Fitting a nanobody to an Xcc1710-like protein

The surface this nanobody covers is made of two short helical stretches and the loops leading into them, with hydrophobic side chains in the middle and acidic and polar ones around the rim. It belongs to a bacterial Xcc1710-like domain-containing protein. All structures and binding outcomes here are computed predictions, and none is measured in an assay.

Target: MLHQQSTPNVNTIRAIEPGRIKINDQFYDNSLLVTAEIIDNNWIVNKPEELTVEIIEELLNHQPEIIIIGSGLKHHFLDPMLTLTATQQGIGIEIMTTEAACHTYNILIGEDRDVLAALII

Starting nanobody: EVQLQESGGGLVQAGGSLRLSCAASGSISRFALLGWYRQAPGKQREVVAVILKTGKIAYVDSVKGRFTISRDNAKNTVYLQMNSLKPEDTAVYYCNVYDNELGRSGEWGKGTLVTVSS

Modelled complex:
């Protein structure tokens, strides 16, 4: 009898390659949200310039301790108007390249922190 | 493209109040986020308060309970009611919009100077 339905208990980023990211045993080649418990690969943000107020509010609705936004290959700045509602709720929000975001996510997950990574691929 | 003009600043003693206005040259109803910033001498401009189209509001900790942001879409105006003013509130105050389509703040106006004396 085959045991085909084992899944990891905590989503961990295993590889970062051009145009795709391996989470656990699977590669993803489009933008996604990842937490310890969920992977949502229907995230439609393809460029950091597409981050709207509504998109930031949707991330905040997950109510994590920390949001890490991976901006793709280039550094991107978040306008302070977008982040004030996060900081007022006590939610940390940071933006960095997607490679840096993946590394930061793994560190925070390893520390058992409640992190949401929003990764632009 | 929308132009913003701040007014209502002035000299006030500590503990006093001022109401700032931000008049827009066009409709502000399309912007999901409006806000006030301030810049004290020698410091970087910092966000003070924001109001979303949904009515959700956020303040920086240093002004919570003292400042109130509001918007009047019919008049294309944003307000900042500032109570219990302190000398550290001294700054040039600016309003702006966040433009979802551009992914950035709009153009900055000249601001309005608020001076709080002891």
């Amino acid at each position: 009898m085959l045991h085909q339905q084992s899944t990891p208990n905590v989503n961990t980023i295993r590889a970062i390659e051009p145009g795709r990211i391996k989470i656990n045993d699977q590669f993803y080649d489009n933008s996604l949200l990842v937490t310890a418990e969920i992977i949502d690969n229907n995230w439609i943000v393809n460029k950091p310039e597409e981050l709207t107020v509504e998109i930031i509010e949707e991330l905040l609705n997950h109510q994590p301790e920390i949001i890490i936004i991976g901006s793709g290959l280039k550094h991107h700045f978040l306008d302070p108007m977008l982040t004030l509602t996060a900081t007022q709720q006590g939610i940390g929000i940071e933006i960095m390249t997607t490679e840096a975001a993946c590394h930061t996510y793994n560190i925070l997950i390893g520390e058992d922190r409640d992190v949401l990574a929003a990764l632009i691929i | 493209e929308v132009q913003l003009q701040e007014s209502g600043g002035g000299l006030v003693q500590a503990g006093g109040s001022l109401r700032l206005s931000c008049a827009a040259s066009g409709s502000i109803s399309r912007f999901a986020l409006l806000g006030w910033y301030r810049q004290a001498p020698g410091k970087q401009r910092e966000v003070v308060a924001v109001i979303l189209k949904t009515g959700k509001i956020a303040y920086v900790d240093s002004v919570k309970g003292r400042f109130t942001i509001s918007r009047d879409n019919a008049k294309n105006t944003v307000y900042l009611q500032m109570n219990s003013l302190k000398p550290e509130d001294t700054a040039v105050y600016y309003c702006n919009v966040y433009d979802n389509e551009l992914g950035r703040s709009g153009e900055w106006g000249k601001g309005t100077l608020v001076t709080v004396s002891s």

Numbering runs sequentially along each chain, without an antibody numbering scheme. Each round makes one substitution in the running best, which at first is the starting nanobody.

Round 1 tries L33E. As long as it is included, the binder is predicted to underperform the running best by a wide margin. The binder's L33, in CDR1, rests against the target's V53, M81 and L82, whereas glutamate yields no reliable pose. Burying a charge among these hydrophobic side chains is probably too costly.

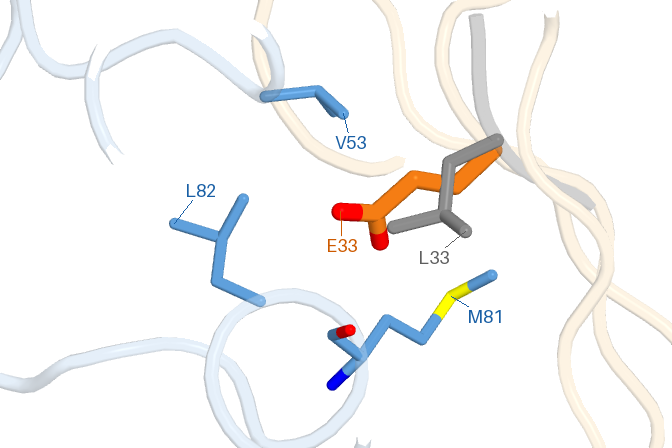
L33E laid onto the earlier pose near V53, M81 and L82, with the old side chain gray, the new one orange and target residues blue. Here and below, any dashes link polar atoms that lie close in one sampled model; the text follows the consensus of the predictions, so the two can differ.

In round 2, the L52F substitution compromises predicted affinity. L52 in CDR2 lies against the target's V53 and E57, and with phenylalanine the complex becomes uncertain. The rigid ring may fit poorly where a branched chain sits comfortably.

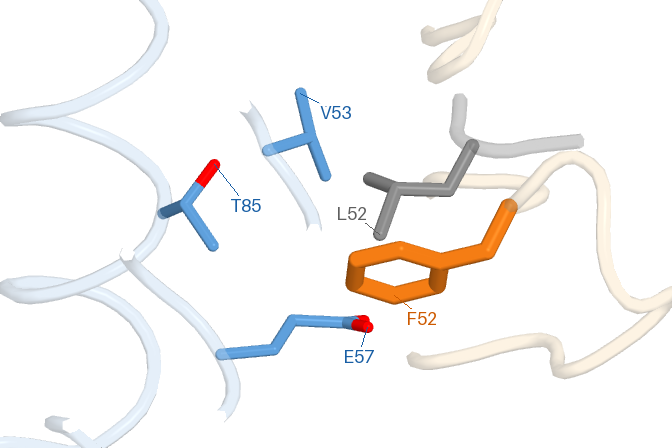
L52F with the target's V53, E57 and T85.

For round 3, consider Y98H, which tends to worsen modelled binding. Y98 in CDR3 hydrogen-bonds to the target's L51 backbone and touches D79, M81 and L82. Histidine gives no dependable placement, perhaps because its smaller, more polar ring cannot cover the same surface.

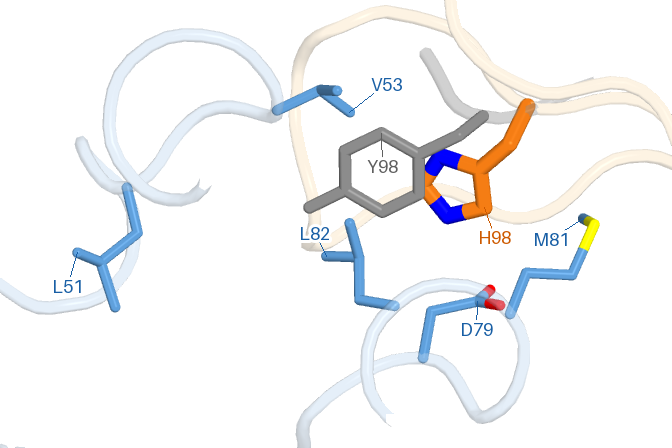
Y98H with the target's L51, V53, D79, M81 and L82.

Were the binder to take on N100D in round 4, the expected result would be an improvement in binding. This CDR3 position keeps its contact with the target's T52 and its hydrogen bond to the V53 backbone, but loses one to E54. Nearby, the binder's R104 gains a salt bridge with D79 and contact with M81, while Y98 and S105 let go of D79. Aspartate often pairs well with exposed backbone NH groups at the start of a helix, which may explain the gain. N100D is carried forward.

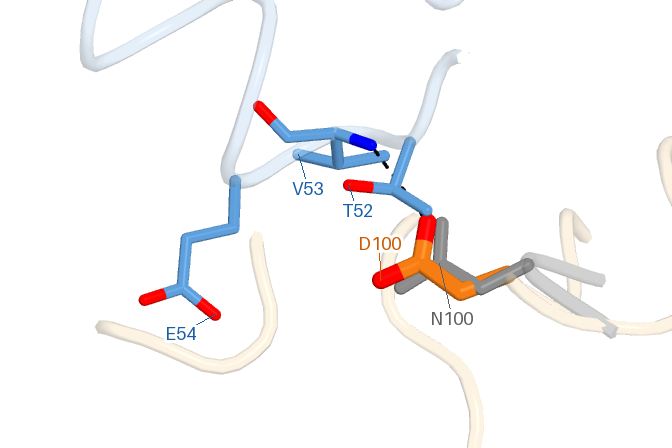
N100D with the target's T52, V53 and E54.

Round 5 brings L33K, and with it included the binder is predicted to fall far below the running best. The nanobody adopts a different pose, with lysine hydrogen-bonding to the backbone of the target's H62 and Q63 and forming a salt bridge with D114. The hydrophobic patch that leucine touches apparently rejects either charge.

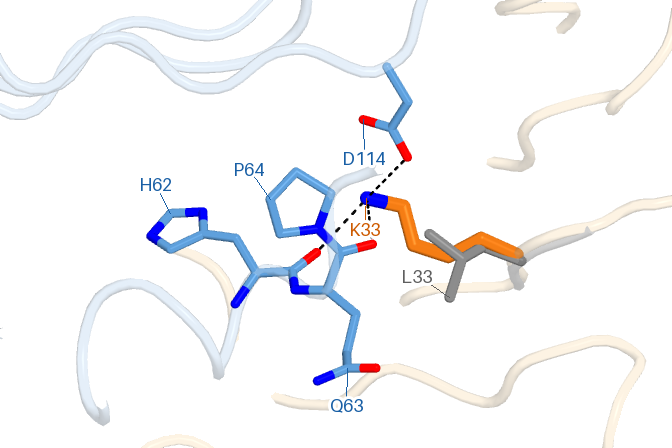
L33K near the target's H62, Q63, P64 and D114, with the old binder laid onto the new pose.

In round 6, the L33A substitution boosts predicted affinity. Of leucine's target partners, V53, M81 and L82, alanine keeps only M81. The binder's Y98 shifts from V53 to D79, and R104 loses its hold on D79. These contacts do not explain the gain, though a small nonpolar group may let the surfaces settle together without burying a charge. L33A joins N100D in the running best.

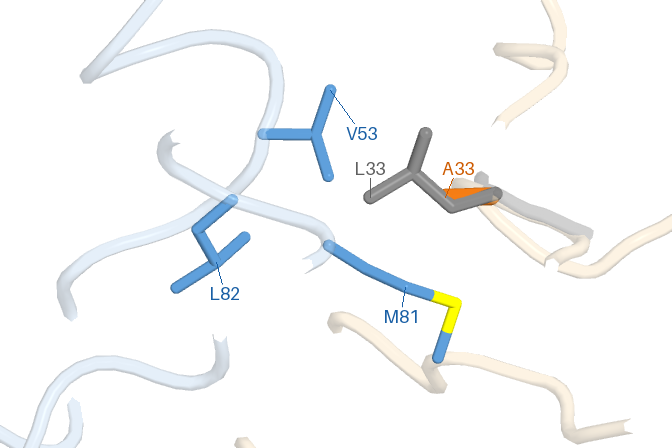
L33A with the target's V53, M81 and L82.

Round 7 considers D100K, which tends to worsen modelled binding severely. The binder's aspartate sits against the target's T52 and V53 and bonds to the V53 backbone, but lysine leaves the pose unresolved. Although the target's acidic E54 is close, what seems to matter is a short hydrogen-bond acceptor, which asparagine and aspartate provide and lysine does not.

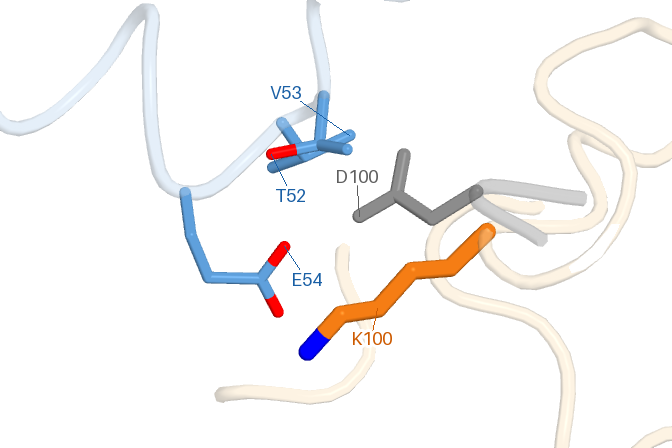
D100K with the target's T52, V53 and E54.

Were the binder to take on G103Y in round 8, the predicted result would be a large loss of binding. G103 in CDR3 only grazes the target's E49, and tyrosine produces no trustworthy complex. The ring may lack room, or the loop may need glycine's backbone flexibility.

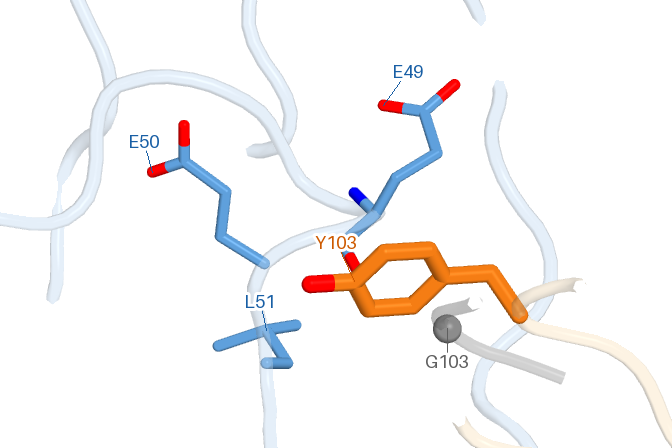
G103Y with the target's E49, E50 and L51.

Round 9 tries G35N, with which the binder is expected to trail the running best by a long way. G35 in CDR1 just brushes the target's M81, and with asparagine no pose is convincing. Glycine probably leaves space for that methionine, which a polar amide would crowd.

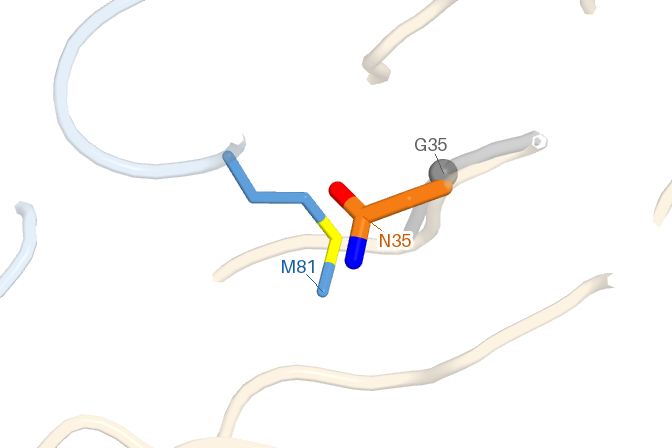
G35N laid onto the earlier pose beside the target's M81.

In round 10, the A58M substitution sharply compromises predicted affinity. Methionine at this CDR2 position touches the same target residues as alanine: L84, T85 and Q88. Elsewhere, the binder's Y98 gains contact with M81, but A33 loses M81, L52 loses E57 and K56 loses T85. The longer side chain seems to wedge the surfaces apart.

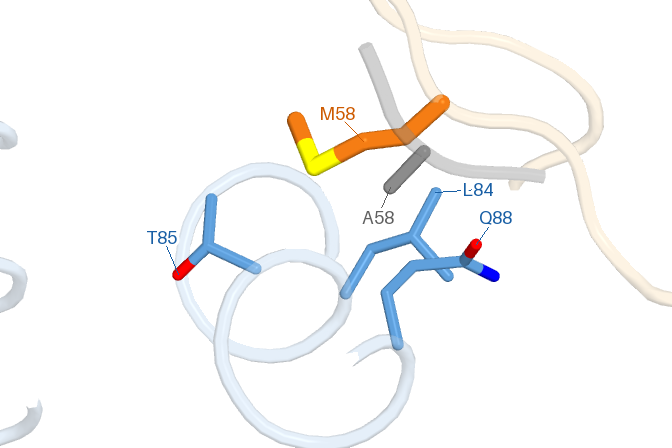
A58M with the target's L84, T85 and Q88.

For round 11, consider Y98D, which tends to weaken modelled binding greatly. The binder's tyrosine now lies against the target's D79 and L82, while aspartate gives no reliable pose. Losing the ring probably removes useful packing, and the new charge may also repel D79.

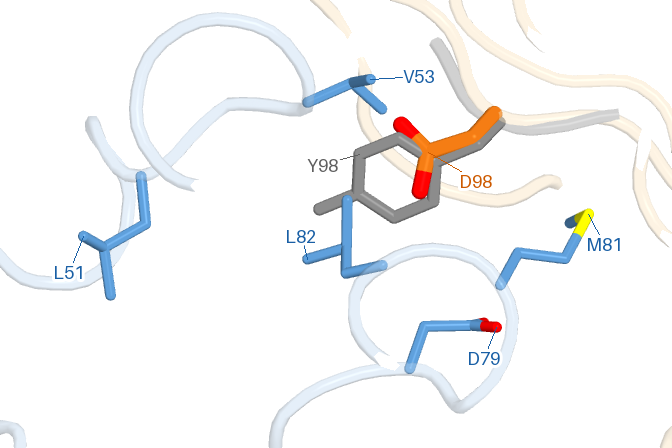
Y98D laid onto the earlier pose near the target's L51, V53, D79, M81 and L82.

Were the binder to take on S105R in round 12, the computed result would be stronger binding. S105 in CDR3 scarcely reaches the target's D79 and M81, whereas arginine forms a salt bridge with the first and lies against the second. The binder's Y98 trades D79 for V53 and M81, and D100 adds a hydrogen bond to the E54 backbone. Arginine appears to suit this boundary, offering a charged tip to the acid and a hydrocarbon stem to the methionine. S105R is kept alongside N100D and L33A.

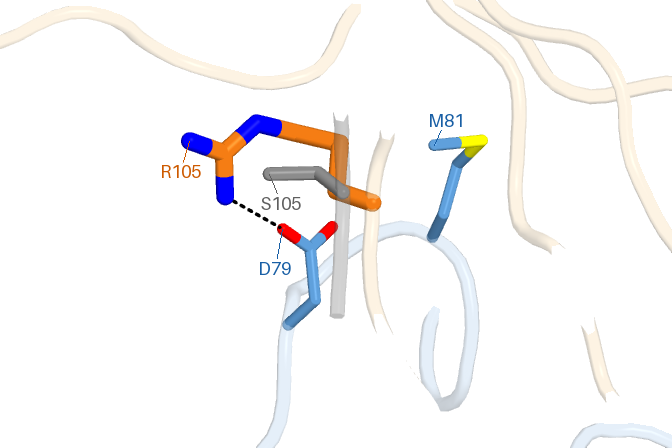
S105R with the target's D79 and M81.

Round 13 tries L102K, and with it included the binder is predicted to track the running best closely. Neither side chain at this CDR3 position makes lasting contact with the target, so the added charge presumably has no partner. Leucine stays.

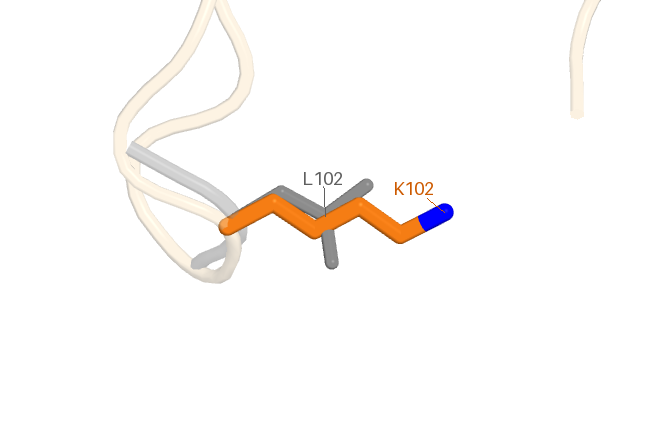
L102K, with no target residue close enough to be drawn.

In round 14, the Y98N substitution heavily compromises predicted affinity. The binder's tyrosine now covers the target's V53, M81 and L82, and asparagine leaves the docking uncertain. Histidine, aspartate and asparagine all do worse here, which suggests a need for a large ring against the hydrophobic patch, beyond any question of charge.

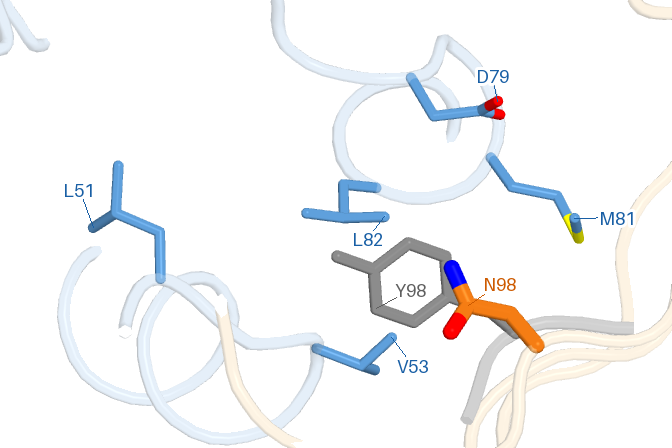
Y98N laid onto the earlier pose near the target's L51, V53, D79, M81 and L82.

For round 15, consider Y59F, which tends to leave modelled binding about where it is. Both versions of this CDR2 residue hydrogen-bond to the target's Q88 through their own backbone, so the hydroxyl appears dispensable. The running best retains tyrosine.

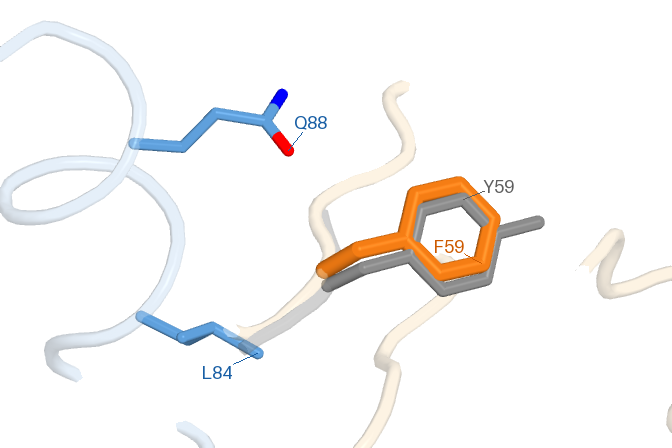
Y59F with the target's L84 and Q88.

Were the binder to take on V50G in round 16, the predicted result would be a loss of binding. V50 in CDR2 nestles against the target's M81 and L84. Glycine hardly reaches them, and the binder's Y98 also loses M81. Removing the side chain likely leaves a hollow in the hydrophobic center.

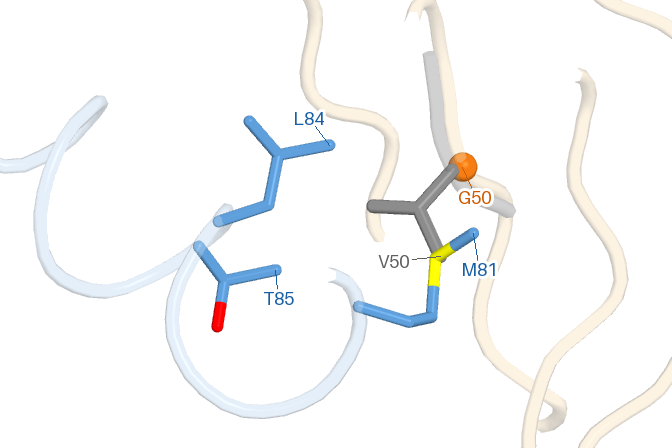
V50G with the target's M81, L84 and T85.

Round 17 tries A58H, with which the binder is expected to underperform the running best badly. The binder's alanine fits against the target's L84, T85 and Q88, but histidine gives no credible pose. As with methionine, the likely difficulty is too much bulk for the space.

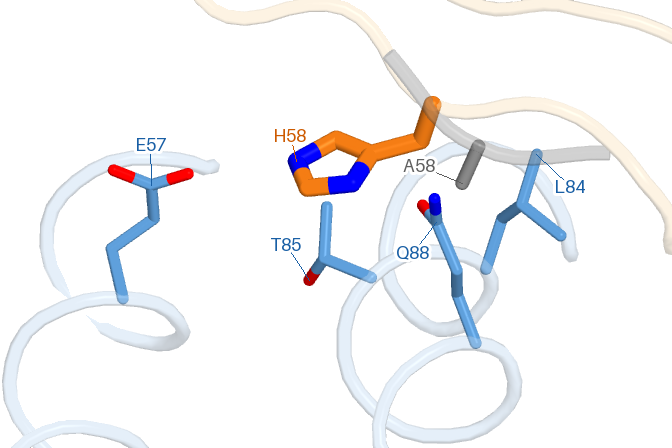
A58H with the target's E57, L84, T85 and Q88.

The best design overall is L33A+N100D+S105R. It is predicted to bind far better than the starting nanobody, and its interface is modelled with confidence.

Final nanobody: EVQLQESGGGLVQAGGSLRLSCAASGSISRFAALGWYRQAPGKQREVVAVILKTGKIAYVDSVKGRFTISRDNAKNTVYLQMNSLKPEDTAVYYCNVYDDELGRRGEWGKGTLVTVSS

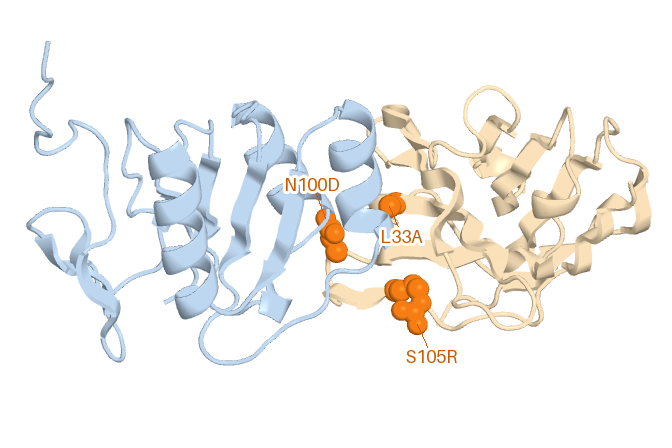
The final complex, with the target pale blue, the binder pale orange and the side chains that differ from the start as orange spheres.

The predictions favor a close nonpolar fit over the target's V53, M81, L82 and L84. On the binder, that means a large aromatic ring at 98, valine at 50 and leucine at 52, with small residues beside them: alanine at 33 and 58 and glycine at 35. The binder's A32 and framework Y37 and V47 extend this cover, though no round tests them.

At the rim, the predictions favor specific polar partners: aspartate at binder position 100 for the backbone of the target's V53 and E54, despite the like charge of E54, and arginine at 105 for D79. The binder's K56 pairs with E57, and the backbones of I57 and Y59 bond to Q88. Positions 59 and 102 tolerate the changes tried. The changes to avoid, by these predictions, are a charge at 33, lysine at 100, a smaller polar residue at 98, glycine at 50, and added bulk at 35, 52, 58 or 103.